The target is an HPt domain-containing protein from Gammaproteobacteria: MKTQICDPTILNLQILADIYGDESSETIVAALSGFYQAAKPYITALQQSFLEQDLSALSTVAHSLNGICGLTGVIRLATLCRQLEQAAKAKQKSVVSNLMAELTVHWPVLEKQLNFVLKQYGGADAEGIIC

The starting nanobody, numbered sequentially like the target: QVQLQESGGGLVQAGGSLRLSCAASGTKLSKEDMGWYRQAPGKQREWVAGILGVERPFYADFVKGRFTISRDNAKNTVFLQMNSLKPEDTAVYYCNREEHGFLPGGEPWGKGTQVTVSS

Computed backbone of the complex, before any changes:
């Protein structure tokens, strides 16, 4: 089934379907629920690392979150993670600050799209994803 | 095969303390990102604390300094020290390896350990 999701630059279900070779609602739900559960701790850790000005931790956490993003169609978040890792390694504090501001705006939007897709595919709020 | 077993739960009055343990076999926890999660009846499982990418802890906002996650590599065990417990902390608590338990076909959850906080 093709869904009419608002913005594929935020969450691209076709990429996710291509990764798993399956467009079924069961596969979409499992992959997106798994992503959300795995990503939430790392989003929190990024924010805390930034508040503490710990660029080494921020780089390491961003690297791990980028790996999680690679198993889904969350292109913008993946790009932010990659940029954050590199800027933090290079100790580019103002670039890190700008990227973290972008992430702070982007994450709630991604959460909303995740909840919308999960609701459409099965009414599942089983993994803690709701609008 | 990795096996994780939670223990240390129980009944405690508000303001009390408990120490949860997560013992592992089949892997060395010193090499793993580890997290504690909880699930109250009728609610979704939610992340509580983790050791993520570095040997220092990260916590959910609701923890507010009351809990401490730690790892004892000699005992291959992760702990959650819970202080100043509140009735809303009542839940089954689970540990798991981060990045492994949430993907399709991923690592199963253990039975958890019940924490009940009475007022």
């Amino acid at each position: 089934m093709k869904t009419q999701i608002c913005d594929p630059t935020i969450l691209n279900l076709q990429i996710l379907a291509d990764i798993y070779g399956d467009e079924s609602s069961e596969t979409i739900v499992a992959a997106l629920s798994g992503f959300y559960q795995a990503a939430k701790p790392y989003i929190t850790a990024l924010q805390q690392s930034f508040l503490e000005q710990d660029l080494s931790a921020l780089s390491t956490v961003a690297h791990s979150l980028n790996g999680i993003c690679g198993l889904t169609g969350v292109i913008r978040l993946a790009t932010l993670c990659r940029q954050l890792e590199q800027a933090a390694k290079a100790k580019q504090k103002s670039v890190v600050s700008n990227l973290m501001a972008e992430l702070t705006v982007h994450w709630p939007v991604l959460e909303k799209q995740l909840n919308f897709v999960l609701k459409q595919y099965g009414g599942a709020d089983a993994e803690g994803i709701i609008c | 095969q990795v096996q994780l077993q939670e223990s240390g739960g129980g009944l405690v009055q508000a303001g009390g303390s408990l120490r949860l343990s997560c013992a592992a076999s089949g892997t060395k926890l010193s090499k793993e990102d580890m997290g504690w999660y909880r699930q109250a009846p009728g609610k979704q499982r939610e992340w509580v604390a983790g050791i993520l990418g570095v040997e220092r802890p990260f916590y959910a906002d609701f923890v507010k300094g009351r809990f401490t996650i730690s790892r004892d590599n000699a005992k291959n065990t992760v702990f959650l020290q819970m202080n100043s417990l509140k009735p809303e902390d009542t839940a089954v608590y689970y540990c798991n390896r981060e990045e492994h338990g949430f993907l399709p076909g991923g690592e199963p959850w253990g039975k958890g350990t019940q924490v009940t906080v009475s007022s």

All structures and outcomes here come from model predictions, and none from experiment.

## Round 1: two hydrophobic residues in CDR2

What do Leu52→Phe + Phe58→Lys do to the starting design? The binder's Leu52 rests against the target's Pro41 and Tyr42, and its Phe58 against Ala45, Gln48 and Val61.

The variant ranks far worse, so the starting design remains the current lead. The model cannot place the variant reliably. Extra bulk at 52 or a charge on a largely nonpolar helical surface could be responsible.

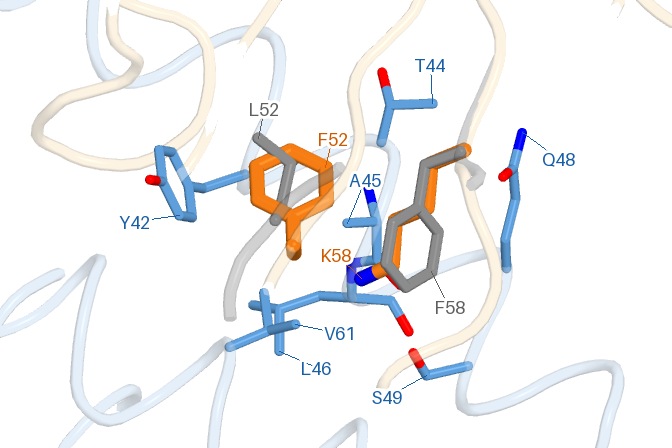
Leu52→Phe + Phe58→Lys laid onto the earlier pose near target Tyr42, Ala45, Gln48 and Val61, with old side chains gray, new ones orange and target residues blue. Here and below, any dashes link polar atoms that lie close in one sampled model; the text goes by what most predictions agree on, which may be fewer bonds.

## Round 2: positions 56 and 59

How does CDR2 take Arg56→Gln + Tyr59→Trp? Arg56 forms salt bridges with the target's Glu52 and Asp54, while Tyr59 makes a backbone hydrogen bond to its Gln48.

This pair underperforms badly in silico and is dropped. No dependable binding arrangement emerges. Glutamine may give up the charge pairing without offering enough in return, though the bulky tryptophan could also matter.

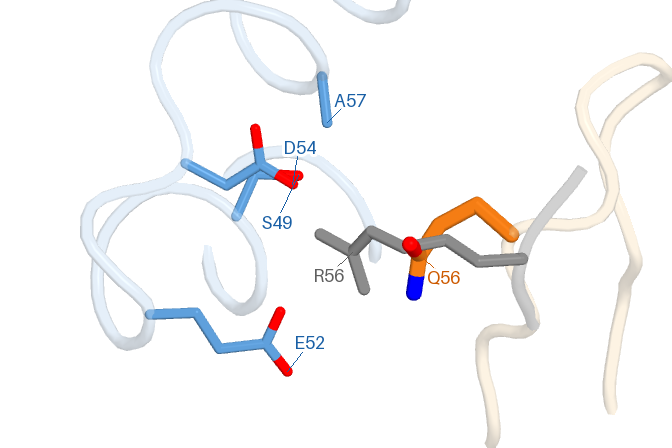
Arg56→Gln laid onto the earlier pose, beside target Glu52 and Asp54.

## Round 3: into CDR3

What about Glu98→Trp + Phe102→Met? Glu98 lies against the target's Pro41 and Tyr42, and Phe102 covers Gly34, Gln37 and Ala38 on the same helix.

The design ranks worse and is set aside. Both new side chains keep the old partners, and Trp98 adds a hydrogen bond to the backbone of target Ala38, so the contacts do not explain the decline.

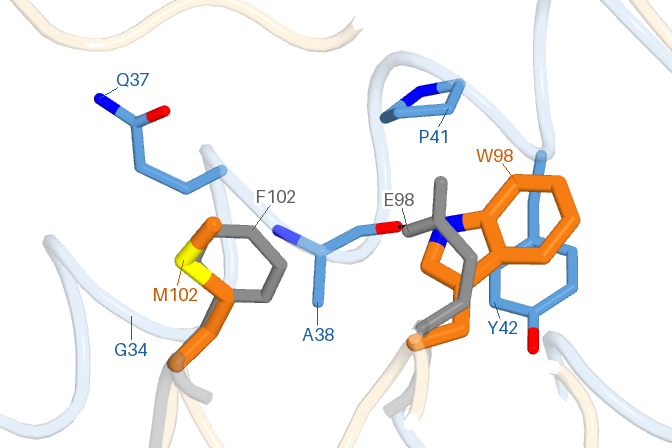
Glu98→Trp + Phe102→Met along target Gly34, Gln37, Ala38, Pro41 and Tyr42.

## Round 4: two acidic side chains

Do Tyr59→Glu + Glu99→Asp make a difference? Tyr59 has its backbone bond to target Gln48. Glu99 hydrogen-bonds to target Tyr42 and leans on both that ring and Ile68.

The ranking is about level, and the current lead stays. Glu59 keeps the backbone bond, which needs no particular side chain. The shorter Asp99 retains only Ile68, and the binder's Glu98 slips off Pro41. The bond from 99 to Tyr42 therefore looks dispensable.

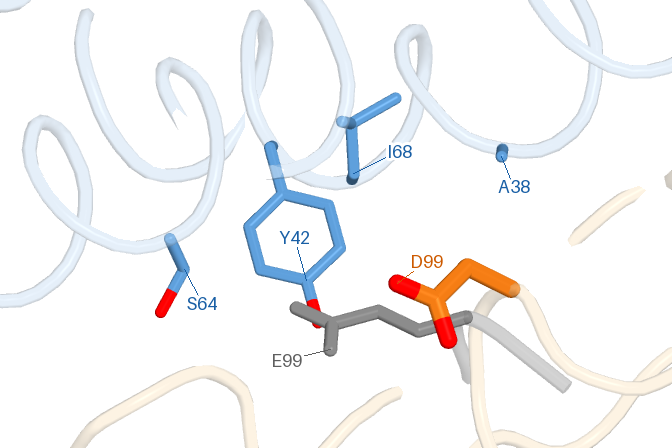
Glu99→Asp near target Tyr42 and Ile68.

## Round 5: a proline and a tyrosine

What follows from Gly53→Pro + Arg56→Tyr? The binder's Gly53 only grazes target Thr60, while Arg56 pairs with the target's Glu52 and Asp54.

The result ranks far worse, with no trustworthy placement, and neither edit is kept. Proline restricts a backbone that glycine leaves flexible, and tyrosine cannot form salt bridges. This round cannot separate the two effects.

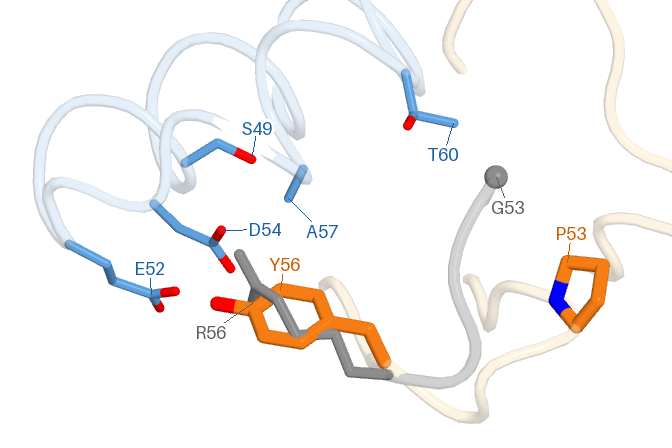
Gly53→Pro + Arg56→Tyr laid onto the earlier pose, near target Glu52, Asp54 and Thr60.

## Round 6: charges in CDR3

How do Glu98→Lys + Phe102→Asp fare? The original residues line one target helix, Glu98 at Pro41 and Tyr42, and Phe102 at Gly34, Gln37 and Ala38.

They underperform in silico and are discarded. Lys98 keeps both partners, but Asp102 only skims Gly34 and Gln37, and the binder's Glu99 loses Ile68. A carboxylate may be a poor match for this mostly uncharged surface.

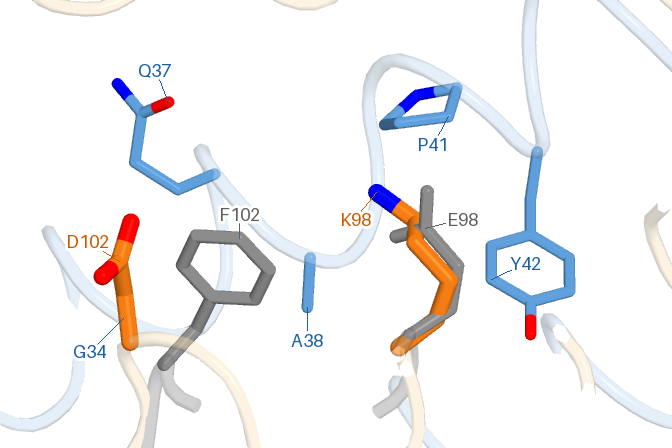
Glu98→Lys + Phe102→Asp beside target Gly34, Gln37, Pro41 and Tyr42.

## Round 7: positions 53 and 99

What is the effect of Gly53→Asp + Glu99→Pro? Gly53 sits just within reach of target Thr60, and Glu99 engages target Tyr42 and Ile68.

The variant ranks worse, leaving the current lead in place. Asp53 finds no lasting partner and Pro99 keeps only Ile68. The binder's Leu52 trades Tyr42 for Val61, its Phe102 trades Gln37 for Leu71, and its Glu98 loses Pro41. Both edits alter backbone preferences, which might unsettle the loops.

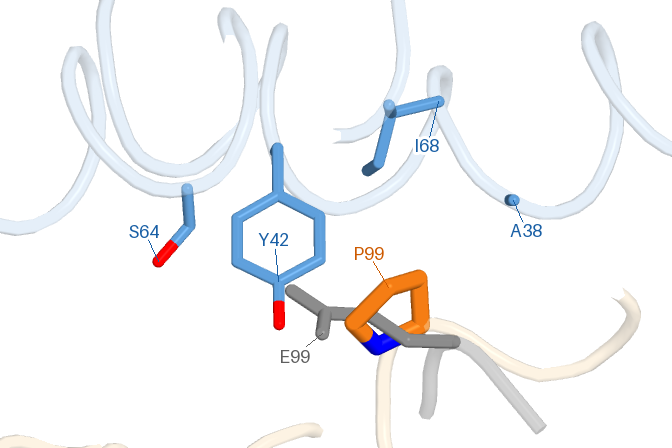
Glu99→Pro near target Tyr42 and Ile68.

## Round 8: two rings in CDR3

Where do Glu99→Phe + Phe102→His lead? Glu99 hydrogen-bonds to target Tyr42 and touches Ile68, while Phe102 lies over Gly34, Gln37 and Ala38.

This design outperforms the start in silico and becomes the current lead. Phe99 gives up Tyr42 and settles against the target's Gly67, Ile68 and Leu71. His102 keeps the old contacts, though the binder's Glu98 loses Pro41. Taking a charge away from that nonpolar patch may help, but the histidine could share the credit.

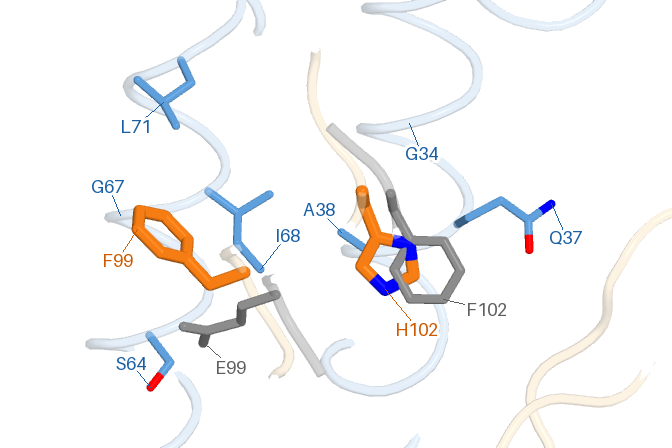
Glu99→Phe + Phe102→His among target Gly34, Gln37, Ala38, Gly67, Ile68 and Leu71.

## Round 9: moving a glycine

What happens with Phe99→Gly + Gly101→Glu? Phe99 sits on the target's Gly67, Ile68 and Leu71, whereas Gly101 has no consistent partner.

The pair ranks better, and the current lead now carries Gly99, Glu101 and His102. Gly99 merely brushes target Ala38, Tyr42 and Ile68, and Glu101 makes no stable contact. The contacts do not account for the gain, but a large side chain at 99 appears unnecessary.

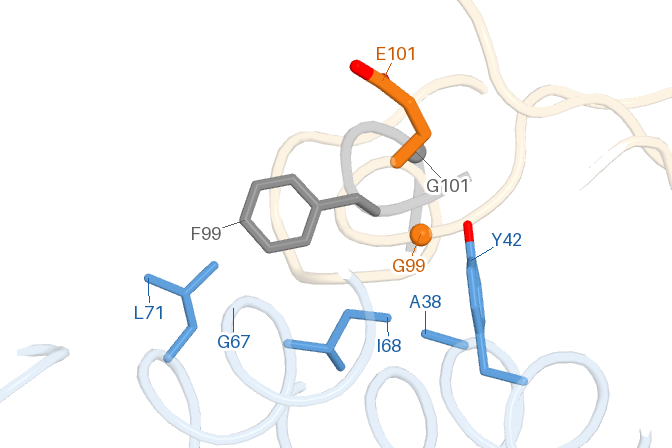
Phe99→Gly + Gly101→Glu near target Ala38, Tyr42, Ile68 and Leu71.

## Round 10: positions 56 and 107

How does this background respond to Arg56→Tyr + Glu107→Ile? Arg56 still pairs with the target's Glu52 and Asp54. Glu107, in CDR3, has no regular contact with the target.

The variant underperforms by a wide margin in silico and is not kept. Its position on the target is uncertain. With 107 contributing no steady contact, suspicion falls on the edit at 56 in this setting, although an indirect effect on CDR3 is possible.

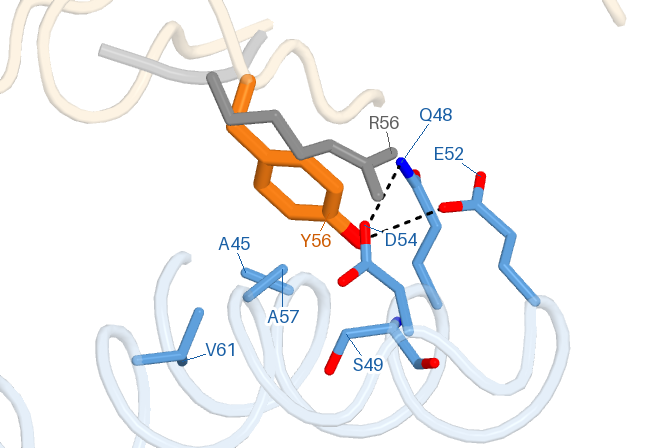
Arg56→Tyr near target Gln48, Ser49, Glu52 and Asp54.

## Round 11: three edits across two loops

What comes of Val54→Asp + Glu98→Leu + His102→Ala? The binder's Val54 touches target Thr60, Glu98 touches Tyr42, and His102 touches Gln37 and Ala38.

The trio ranks worse, so the current lead holds. Asp54 loses Thr60, Leu98 reaches Pro41 as well as Tyr42, and Ala102 makes only glancing contacts.

The binder also shifts. Its Pro57 gains a backbone hydrogen bond to target Gln48, Phe58 moves from Gln48 to Pro41, and Glu101 meets Gly34, while Leu52 leaves Pro41 and Tyr42. The gains may not cover the losses.

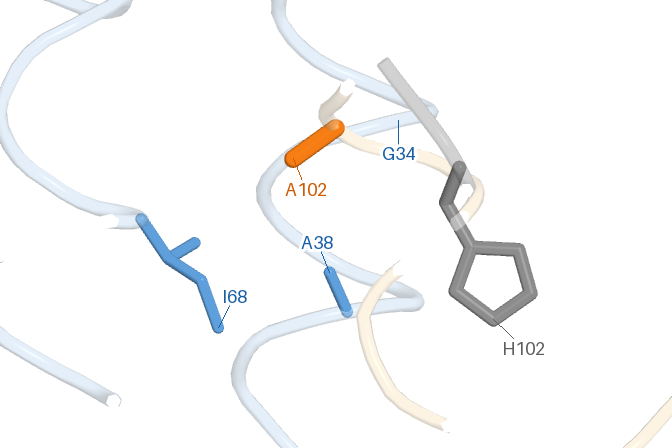
His102→Ala near target Gly34, Ala38 and Ile68, with the old binder laid onto the new pose.

## Round 12: positions 54, 59 and 102

How do Val54→Tyr + Tyr59→Phe + His102→Ser compare? Val54 contacts target Thr60, Tyr59 makes its backbone bond to Gln48, and His102 rests on Gln37 and Ala38.

In silico they underperform, and none is retained. Phe59 preserves the bond, but the binder's Tyr54 has no steady partner and Ser102 only grazes target Tyr20, Gly34 and Leu71. The binder's Leu103 also loses Gly34 and Phe35, and Pro104 loses Ala31. Thinner packing in both loops is a plausible cause.

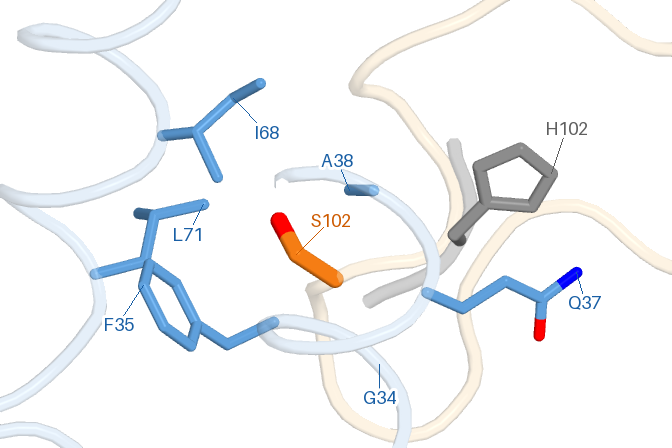
His102→Ser near target Gly34, Gln37, Ala38 and Leu71.

## Round 13: the CDR3 pair alone

What do Glu98→Leu + His102→Ala do with Val54 left intact? In the current lead, Glu98 meets target Tyr42, and His102 meets Gln37 and Ala38.

The design ranks worse and is dropped, so the aspartate in round 11 was not needed for a decline. Leu98 again spans Pro41 and Tyr42, Ala102 touches only lightly, and the binder shifts with the same gains at Pro57, Phe58 and Glu101. Leu52 loses target Pro41, and Phe58 loses Gln48 and Val61, suggesting that CDR2 sits less well here.

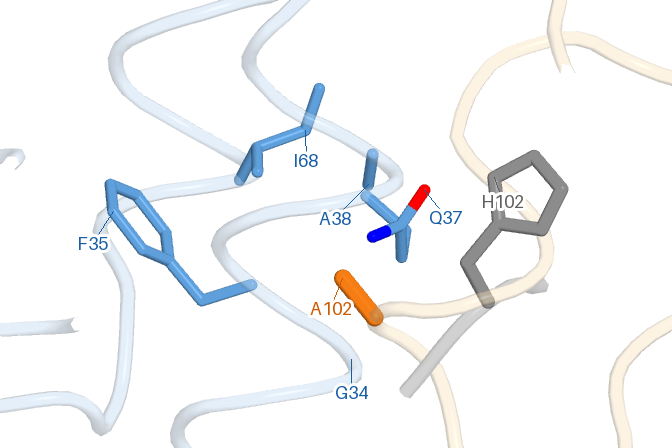
His102→Ala beside target Gly34, Phe35, Gln37, Ala38 and Ile68.

## Round 14: positions 56 and 102

What about combining Arg56→Tyr + His102→Ala? These replace the salt bridges to target Glu52 and Asp54 and the ring lying on Gln37 and Ala38.

This variant ranks far worse and is rejected. The model finds no convincing way to seat it, perhaps because two separate footholds are given up together.

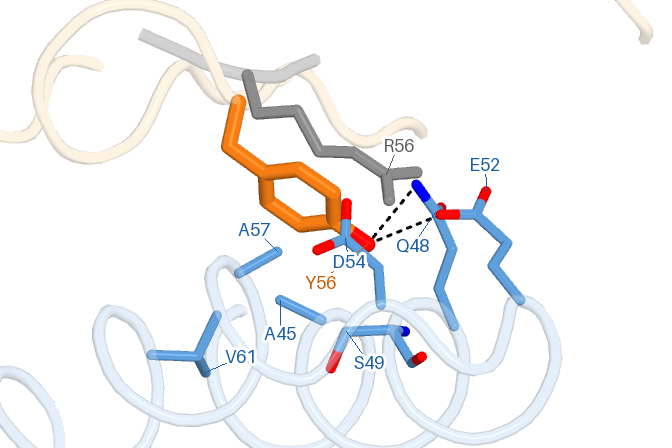
Arg56→Tyr near target Gln48, Ser49, Glu52, Asp54 and Ala57.

## Round 15: adding position 53

Does the picture change with Gly53→Pro + Arg56→Tyr + His102→Ala? Gly53 brushes target Thr60 and Ser64, Arg56 pairs with Glu52 and Asp54, and His102 contacts Gln37 and Ala38.

The design heavily underperforms the current lead in silico, again without a reliable placement, and is dropped. Proline offers no rescue, though its own cost is unclear because the other two edits already fare so poorly.

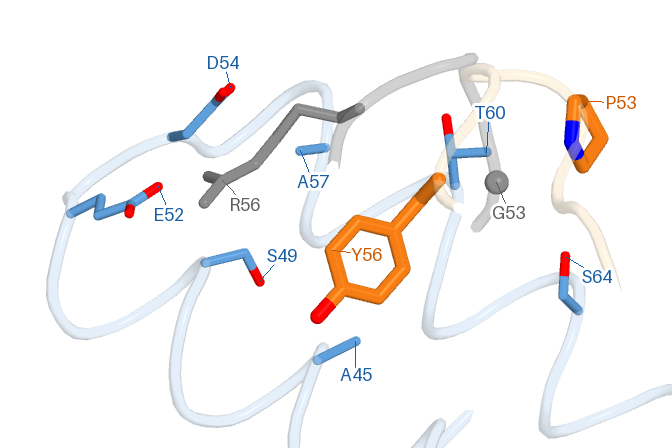
Gly53→Pro + Arg56→Tyr near target Glu52, Asp54, Thr60 and Ser64.

## Round 16: a glycine and a proline

What is the outcome of Gly53→Gln + Pro104→Tyr? Gly53 lightly touches target Thr60 and Ser64, while Pro104 in CDR3 nestles against Tyr20, Ala30 and Ala31.

The pair ranks worse and is not carried forward. Gln53 has no lasting contact, and Tyr104 only skims target Asp22 and Thr27. The binder's Leu52 loses Pro41 and Tyr42, and His102 loses Gln37. The original glycine and proline may help shape their loops.

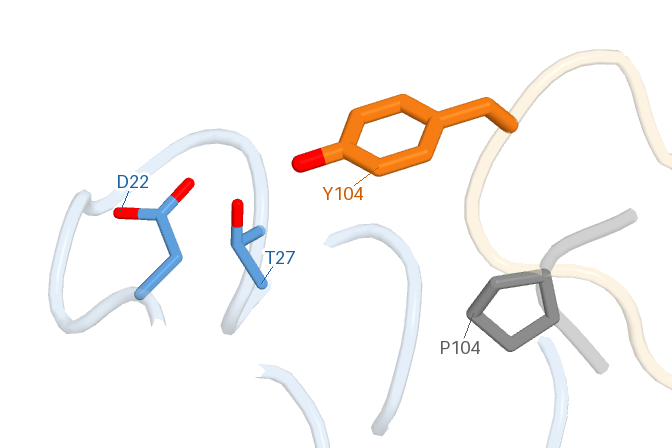
Pro104→Tyr near target Asp22 and Thr27, with the old binder laid onto the new pose.

## Round 17: positions 56, 98 and 102

How do Arg56→Tyr + Glu98→Leu + His102→Ala behave together? Arg56 holds the target's Glu52 and Asp54, Glu98 touches Tyr42, and His102 touches Gln37 and Ala38.

The combination outperforms the current lead in silico and replaces it. Tyr56 hydrogen-bonds to target Gln48, Glu52 and the backbone of Ser49, and lies against Gln48, Ser49 and Ala57. Leu98 covers Pro41 and Tyr42, while Ala102 makes only light contacts. The binder shifts much as in round 11, with Pro57, Phe58 and Glu101 gaining partners, Leu52 leaving Pro41 and Tyr42, and Phe58 leaving Gln48.

Without Tyr56, this is round 13, which ranked worse. Without Leu98, it is round 14, which ranked far worse. The likely reading is that leucine, a good match for the nonpolar Pro41 and Tyr42 rings, works with Ala102 to favor a pose in which tyrosine fits.

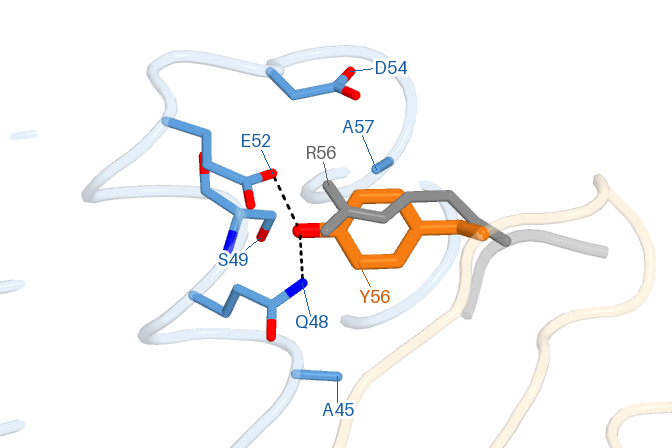
Arg56→Tyr among target Gln48, Ser49, Glu52 and Ala57.

## Round 18: positions 54 and 56

What do Val54→Thr + Tyr56→Arg do in this setting? Val54 contacts target Thr60, and Tyr56 has its hydrogen bonds and packing around Gln48, Ser49, Glu52 and Ala57.

The variant ranks worse, and the current lead stands. The binder's Thr54 loses Thr60. Arg56 restores the salt bridges to target Glu52 and Asp54 and touches Ala57, while the backbone bond to Gln48 passes from the binder's Pro57 back to Tyr59. As round 13 also suggests, tyrosine seems to suit this CDR3 better, though the threonine may add to the loss.

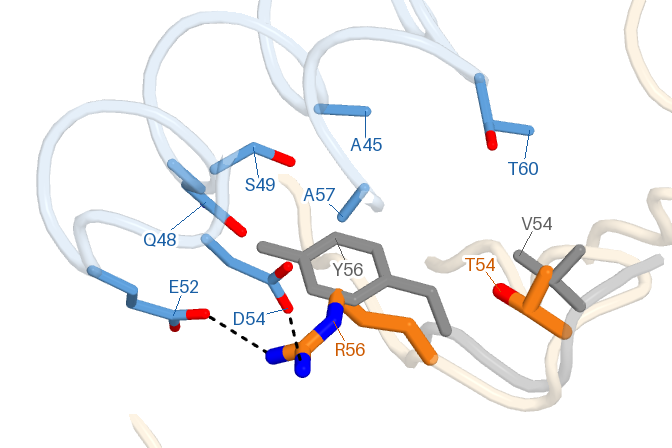
Val54→Thr + Tyr56→Arg near target Gln48, Glu52, Asp54, Ala57 and Thr60.

## What this target wants

The best design comes from round 17 and ranks far better than the start, with a confidently predicted interface. Its net edits are Arg56→Tyr + Glu98→Leu + Glu99→Gly + Gly101→Glu + Phe102→Ala.

Its sequence is: QVQLQESGGGLVQAGGSLRLSCAASGTKLSKEDMGWYRQAPGKQREWVAGILGVEYPFYADFVKGRFTISRDNAKNTVFLQMNSLKPEDTAVYYCNRLGHEALPGGEPWGKGTQVTVSS

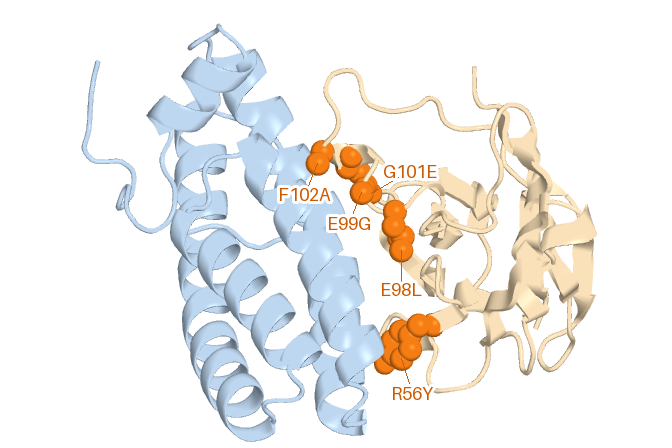
The whole final complex, with the target pale blue, the binder pale orange and the side chains that differ from the start as orange spheres.

The predictions favor nonpolar cover for the target helix bearing Pro41, Tyr42, Thr44 and Ala45, supplied by the binder's framework Trp47, Phe58 and Leu98. Asp33 in CDR1 adds hydrogen bonds to target Tyr42 and Ser64, although neither it nor Trp47 was varied.

Around the target's Gln48, Ser49 and Glu52, they favor a ring that both packs and hydrogen-bonds, Tyr56, supported by the backbone bond from Pro57. That preference appears only alongside Leu98 and Ala102. In the other settings tried, arginine is the safer choice.

In CDR3, small residues suffice at 99 and 102, with Glu101 lying along target Gly34, Gln37 and Ala38, and Pro104 against Tyr20. In CDR2, the small hydrophobic Val54 keeps a contact with target Thr60 that aspartate, tyrosine and threonine all lose.

The predictions argue against replacing the binder's Gly53, Val54 or Pro104, or putting a charge at 58, though each was tried only alongside other edits. Above all, they favor choosing 56, 98 and 102 as a set.